Engineer: What is the target?

Analyst: It is the Cryptic loci regulator 2 N-terminal domain-containing protein from Aureobasidium pullulans, or possibly one domain of it. The site combines aromatic and nonpolar side chains with several arginines.

Engineer: Here is the target: MANPAPIPPVVLNGHLPVQDIDLSDAQYPRDGVTYQPTNPNIVREPDAVFLQSLTQSINNSAHVSTLGHRVNFVNGTPVGYGLFTVHRPFVHQPRGHRYVFGHPSGGAFRSMSVFSEHVVSIIQNNLDNCSCRLCQPGVWMHSQLEKHRARRAGATTTHLSPVPPAAPAAPTVS

Our starting minibinder has 69 residues: MTYEELLRRGRAALEKFRRYGSFSPADERILRIIADMENPEVDPEKMSRAKVVKAAREYLAELAEEAAQ

Computed backbone of the complex, before any changes:
């Protein structure tokens, strides 16, 4: 009889091929609007740091399954985007806080993970349907509530059979 | 102040606002610092109070989600 083969994955999607991707290549949408900081406490990070961090963020996420491959971002940044560290001298935060600026909304992505959702849309040339935090904030917020609900459900073992209490009322559009 | 103290004061200010509909000028300064952390591209002194409250709530909520992984 076949045994169960519970081989836990050591590395998420480590068997998938890696594609070198140059996000500055003309084949990709160029929706970014270069940000020029007016505050000396906002410091642009080197592009290599940006690309390395983005590479790690995508490859360590479910986006690899969506793309069907891992990534290695090479050469240039997504045009118009940059990684910035904001230092706030009134608050003791030694590393500062890193943001991605350049989104056409004028807003900033609070983390590489949040920006990764937008990058997948760039890779797939599908910005019209992008549901990232800055493209569709309402969709993003709803997705975060669903992740929170799923995490609590995943932490609860299946020995609990009863129907959950009333589901929280989702806000309705209109 | 420390980052943790900032967060503690911000949560307290938002709870006062939820319960009483107002916050002190000191609370407002705390909330504007947190709002700047959410929207670093916007001068927090130019944000309306409503936008400050919204941004501070979003920052603290997302921070709790990151900690929970």
């Amino acid at each position: 009889m076949a045994n169960p083969a519970p081989i836990p994955p050591v590395v998420l999607n480590g068997h998938l091929p890696v594609q070198d991707i140059d996000l500055s290549d003309a084949q990709y949408p160029r929706d970014g609007v270069t940000y020029q900081p007016t505050n000396p406490n906002i410091v642009r990070e080197p592009d290599a740091v940006f690309l390395q961090s983005l590479t790690q963020s995508i490859n360590n996420s479910a986006h690899v399954s969506t793309l069907g491959h891992r990534v290695n971002f090479v050469n240039g940044t997504p045009v118009g985007y940059g990684l910035f560290t904001v230092h706030r001298p009134f608050v003791h935060q030694p590393r500062g806080h890193r943001y991605v600026f350049g989104h056409p909304s004028g807003g900033a992505f609070r983390s590489m993970s949040v920006f990764s959702e937008h990058v997948v849309s760039i890779i797939q040339n599908n910005l019209d349907n992008c549901s990232c935090r800055l493209c569709q904030p309402g969709v993003w917020m709803h997705s975060q509530l669903e992740k929170h609900r799923a995490r609590r459900a995943g932490a609860t073992t299946t020995h609990l059979s009863p129907v959950p209490p009333a589901a929280p009322a989702a806000p309705t559009v209109s | 102040m420390t980052y943790e103290e900032l967060l503690r004061r911000g949560r307290a200010a938002l709870e006062k606002f939820r319960r009483y509909g107002s916050f002190s000028p000191a609370d407002e300064r705390i909330l504007r610092i947190i709002a700047d952390m959410e929207n670093p591209e916007v001068d927090p002194e130019k944000m309306s109070r409503a936008k400050v409250v919204k941004a501070a709530r979003e920052y603290l909520a997302e921070l709790a989600e990151e900690a929970a992984q």

Analyst: All structures and binding effects here are computed, and none has been tested experimentally. Each design mutates the reference, our best binder so far, and is compared with it.

Engineer: What about P40->F + E58->Y? Binder loop residue P40 rests on target Y99, F101 and A108, while E58, in helix 3, pairs with target R133.

Analyst: Predicted affinity is lower, with no reliable pose. Losing the salt bridge or crowding the proline's niche could be responsible.

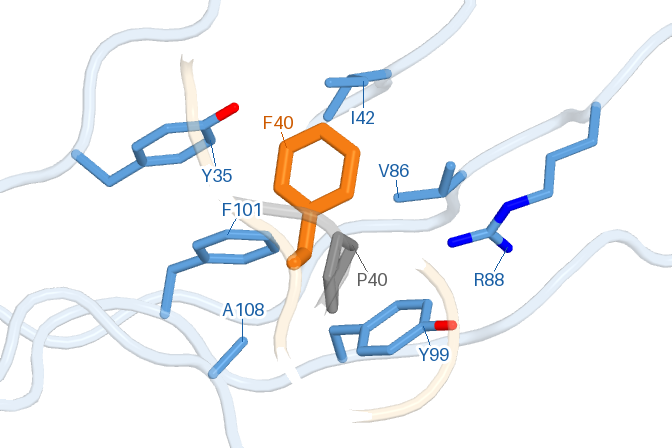
P40->F near target Y99, F101 and A108, with the old side chain gray, the new orange and target residues blue. Each close-up shows one of several predicted models, with close polar atoms joined by dashes; the description keeps to bonds found in a majority of the models.

Engineer: And Y3->F + M37->E? Y3, in helix 1, touches target V91 and Q93. M37, in helix 2, touches target R88 and V91 and makes a backbone hydrogen bond with Y99.

Analyst: The calculation disfavors it and leaves its placement uncertain. Glutamate may be costly to bury beside target V91.

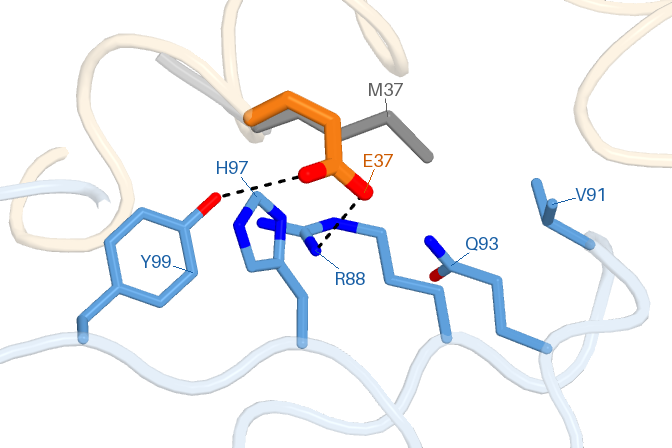
M37->E beside target R88, V91 and Q93.

Engineer: Take T2->P + Y3->A + P40->Y + E41->D. Binder T2 grazes target V91 and H92, E41 touches target G107, and Y3 and P40 sit as before.

Analyst: It comes out far behind in the prediction, without a dependable pose. Removing the Y3 ring and enlarging P40 are both suspects.

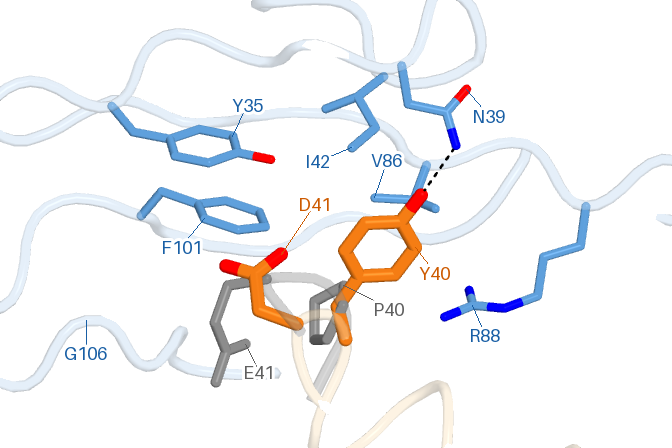
P40->Y + E41->D near target V86, F101 and G106.

Engineer: How about M1->S + Y3->F + D36->R + L63->V? M1 hydrogen-bonds backbone to backbone with target F90 and H92, and Y3 touches Q93. D36 makes a salt bridge and backbone hydrogen bond with target R88, while L63 skims target R110.

Analyst: Predicted affinity is much lower, and the pose is unresolved. Arginine may repel target R88, though any of the mutations could contribute.

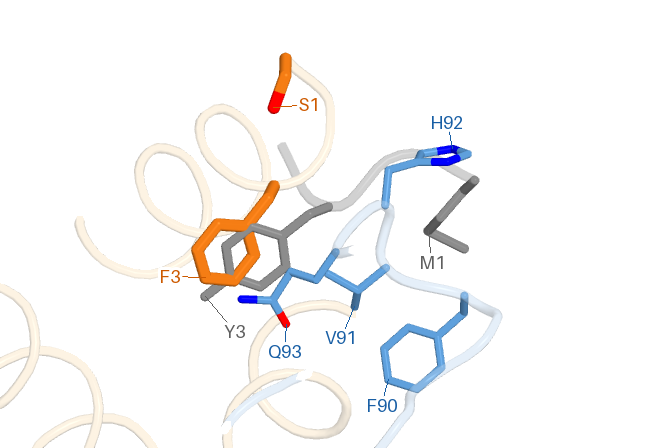
Y3->F + M1->S beside target F90, V91, H92 and Q93.

Engineer: What does E38->R do? This helix 2 glutamate pairs with target R133.

Analyst: The prediction is essentially unchanged, so the reference stays. R38 lies against target R133 despite their like charges, and binder E65 loses its hydrogen bond to target H148. The E38 salt bridge seems dispensable.

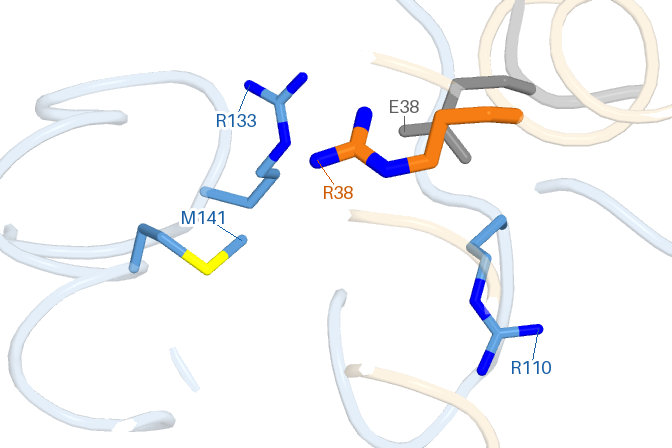
E38->R near target R110, R133 and M141.

Engineer: And E62->K, where the helix 3 glutamate leans on target R110 and forms a salt bridge?

Analyst: It is strongly disfavored by the calculation, with no trustworthy pose. Lysine probably turns attraction into repulsion in this arginine-rich area.

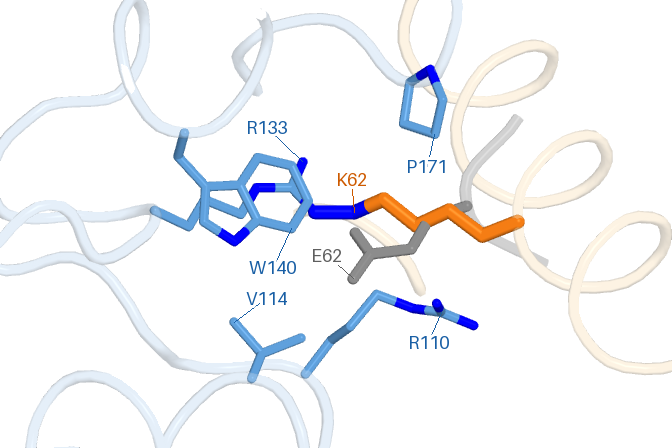
E62->K near target R110, R133 and W140.

Engineer: Consider Y3->T + E41->H + Y59->W + L63->D. Y3 touches target V91 and Q93, E41 meets G107, Y59 lies against H97 and R110, and L63 skims R110.

Analyst: Predicted affinity is higher, making this the reference. T3 hydrogen-bonds to target Q93, H41 reaches G106 as well as G107, and W59 adds a backbone hydrogen bond with R110, which D63 only grazes. Some packing against target V91 and R151 disappears. Better coverage by the new rings may help, but the credit cannot be divided.

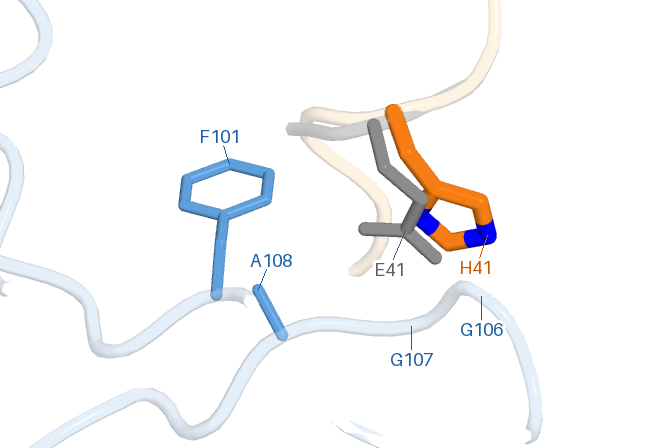
E41->H beside target G106, G107 and A108.

Engineer: What of T3->Y + M37->Y? T3 hydrogen-bonds to target Q93, and M37 touches target R88 while keeping its backbone bond with Y99.

Analyst: This comes out far ahead in the prediction and becomes the reference. The restored Y3 rests on target Q93. Y37 keeps the Y99 bond, lies against R88 and H97, and hydrogen-bonds to Q93. Tyrosine offers both a flat face and a hydroxyl, which plausibly suits this spot, though either mutation could drive the gain.

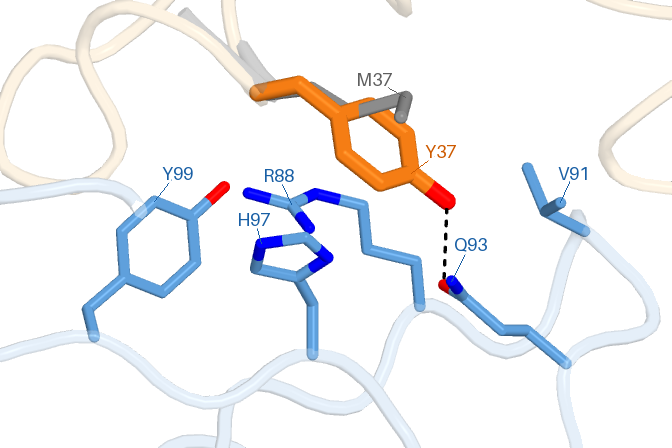
M37->Y among target R88, Q93, H97 and Y99.

Engineer: Try Y37->K + A68->T. Y37 has those contacts, and A68, near the binder's end, brushes target R151.

Analyst: Predicted affinity is far lower. K37 keeps the hydrogen bonds with target Q93 and Y99 but loses the packing against R88 and H97, while T68 settles against R151. That suggests the ring matters beyond hydrogen bonding.

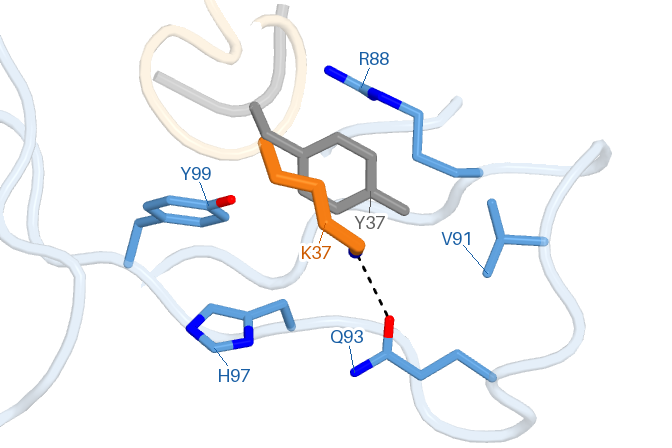
Y37->K among target R88, Q93, H97 and Y99.

Engineer: And T2->V, at a residue that grazes target V91 and H92?

Analyst: The calculation finds little difference, and the reference stands. V2 only brushes target H92. Binder Y3 gains contact with target V91, while E62 and D63 lose links to target W140 and R110, respectively. Position 2 looks peripheral.

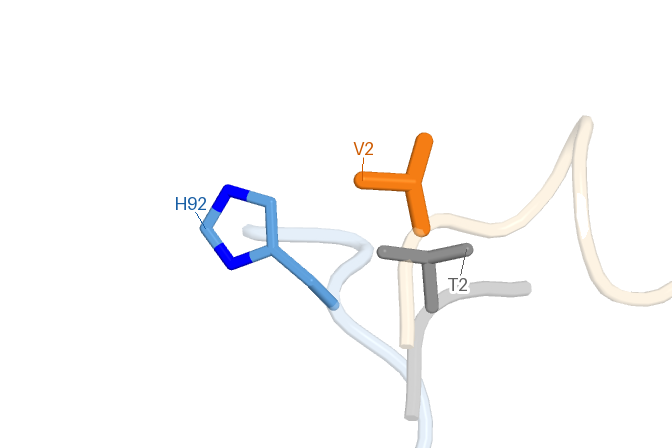
T2->V beside target H92.

Engineer: What about D36->R + E38->F, replacing the acids paired with target R88 and R133?

Analyst: It falls far behind in the prediction, with no credible pose. Since binder E38 was replaceable earlier, reversing the charge facing target R88 is the likelier cause.

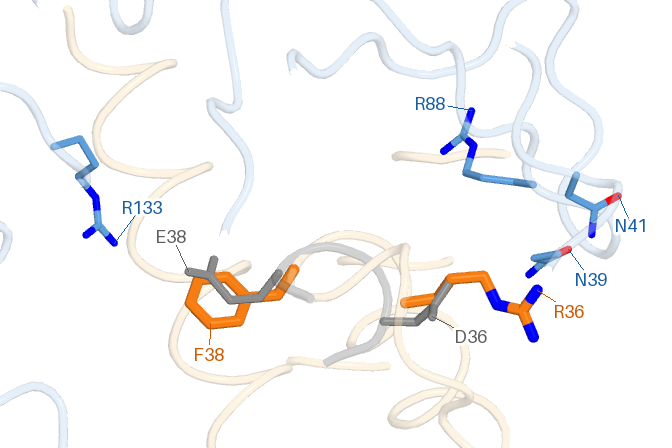
D36->R + E38->F near target R88 and R133.

Engineer: How does W59->Q fare? The tryptophan now contacts target H97, Y99 and R110, with a backbone hydrogen bond to R110.

Analyst: The calculation strongly disfavors it. Q59 hardly reaches target R110, and binder E62 trades its W140 hydrogen bond for an R110 salt bridge. Glutamine apparently cannot replace the broad aromatic surface.

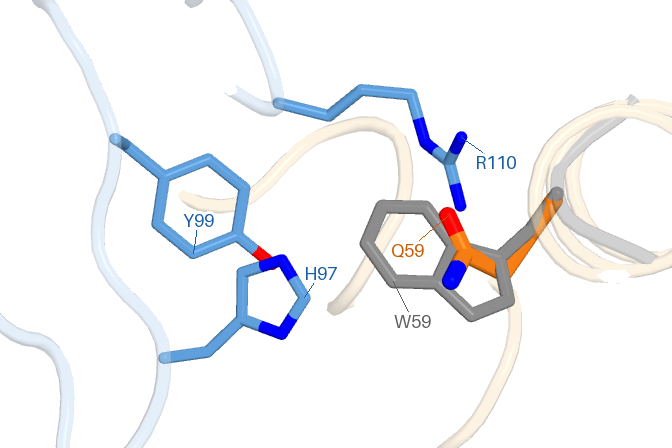
W59->Q beside target H97, Y99 and R110.

Engineer: Take D36->A + W59->Y, changing the partner of target R88 and that same tryptophan.

Analyst: Predicted affinity is much lower. A36 keeps the backbone bond with target R88 but loses the salt bridge. Y59 holds target R110 but misses H97 and Y99. Either loss could outweigh the new backbone bond between binder Y3 and target H92.

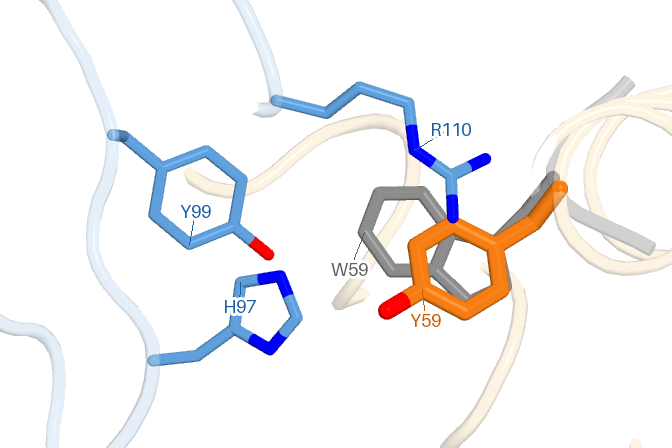
W59->Y beside target H97, Y99 and R110.

Engineer: And D36->E + Y37->W? Both touch target R88, and Y37 also reaches Q93, H97 and Y99.

Analyst: The design lands far behind in the prediction, its placement uncertain. Charge and aromatic character are preserved, so the larger side chains may fit poorly.

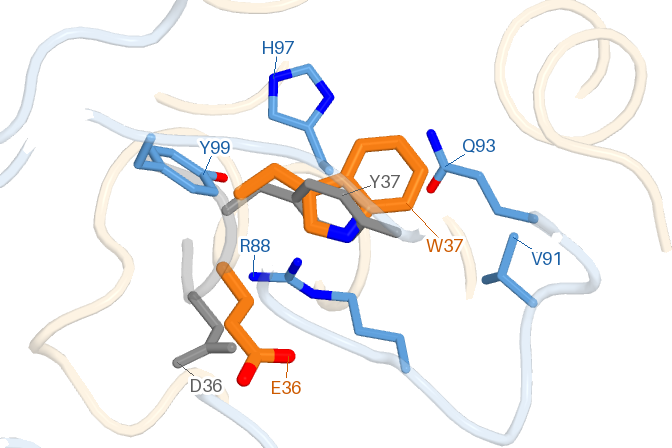
Y37->W + D36->E near target R88, Q93 and H97.

Engineer: Consider Y37->R + D63->A. Y37 lies against target R88 and H97, and in this reference D63 pairs with target R110.

Analyst: It is heavily disfavored by the calculation and has no reliable pose. Adding positive charge and removing an acid both seem unsuited to these arginines.

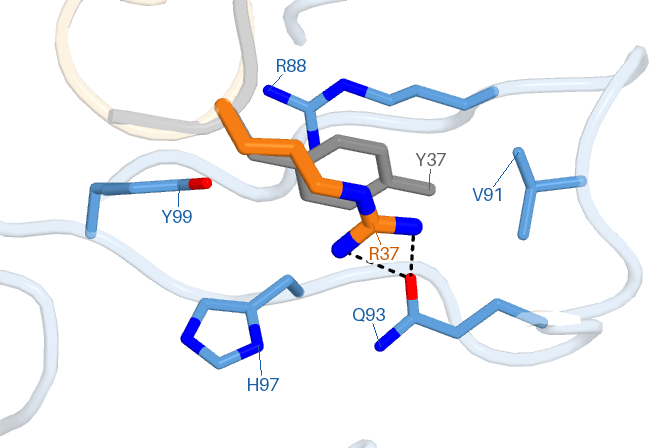
Y37->R among target R88, Q93, H97 and Y99.

Engineer: What about I33->V + D63->R? I33, in helix 2, touches target F90, and D63 has that R110 salt bridge.

Analyst: Predicted affinity is lower. V33 still meets target F90, but R63 puts a like charge beside target R110. That arginine gains binder E38 and E62 as partners while losing its bonds with W59 and E66. The charge reversal is the likelier problem.

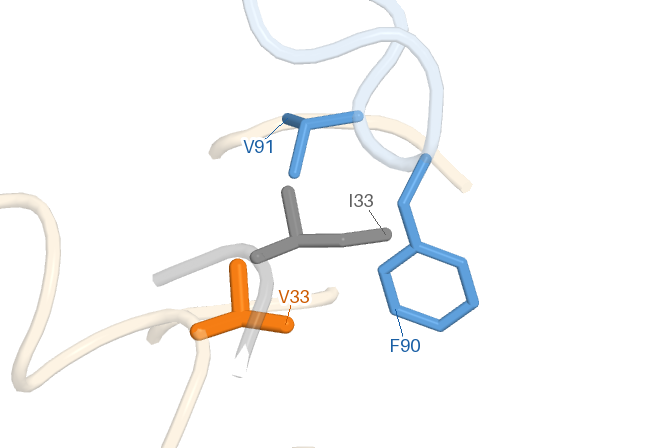
I33->V beside target F90 and V91.

Engineer: And T2->F + Y37->R + H41->G + W59->Y? T2 grazes target V91 and H92, H41 hydrogen-bonds to the target G106 backbone, and Y37 and W59 both touch target H97.

Analyst: It comes out well behind in the prediction, by a large margin and without a dependable pose. Removing or shrinking three contacting rings probably sacrifices too much packing.

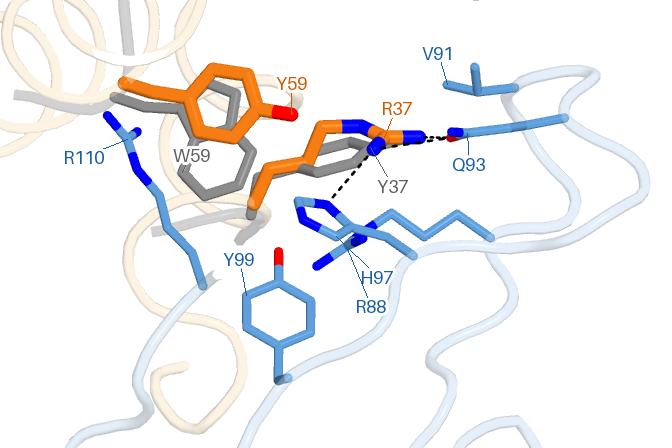
Y37->R + W59->Y near target R88, H97, Y99 and R110.

Engineer: What does E38->R do on this reference, where E38 still pairs with target R133?

Analyst: Here the calculation favors it, and it becomes the reference. R38 sits near target R133, but binder E62 now forms a salt bridge with that arginine, and D63 packs against target R110. W59 and E62 lose hydrogen bonds with target R110 and W140, respectively. The acids may be better arranged, although the contacts do not fully explain the gain.

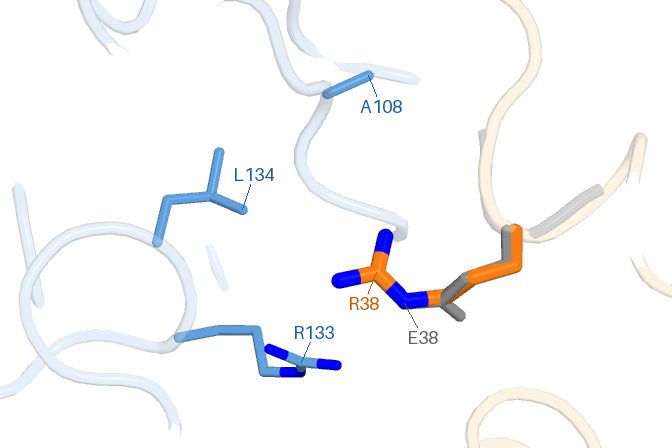
E38->R near target A108, R133 and L134.

Engineer: Which design is best overall?

Analyst: That one, with M37->Y + E38->R + E41->H + Y59->W + L63->D. Its modeled interface is confident, and its predicted affinity is far higher than the starting binder's.

Its sequence is: MTYEELLRRGRAALEKFRRYGSFSPADERILRIIADYRNPHVDPEKMSRAKVVKAAREWLAEDAEEAAQ

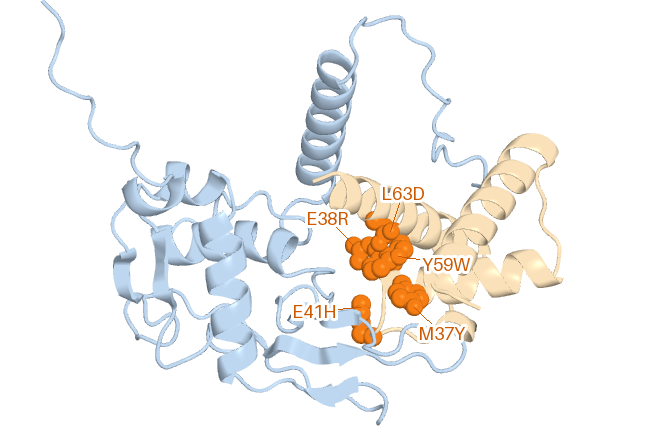
The final complex, with the target pale blue, the binder pale orange and side chains that differ from the start as orange spheres.

Engineer: What does this target want from a binder?

Analyst: The predictions favor binder Y37 against target R88 and Q93, and W59 across target H97, Y99 and R110. Binder Y3 and I33 cover the target loop from F90 to Q93, compact P40 meets Y99 and F101, and H41 reaches G106.

They also favor acids facing target arginines: D36 for R88, E58 and E62 for R133, D63 and E66 for R110, and E65 for R151. Binder position 38 is the exception, where arginine is neutral or favored depending on the surrounding sequence.

The clearest things to avoid are lysine at binder position 62 and glutamine at 59. Positive charge at 36, 37 or 63 and bulky rings at 40 also look unfavorable, though those appear only alongside other mutations.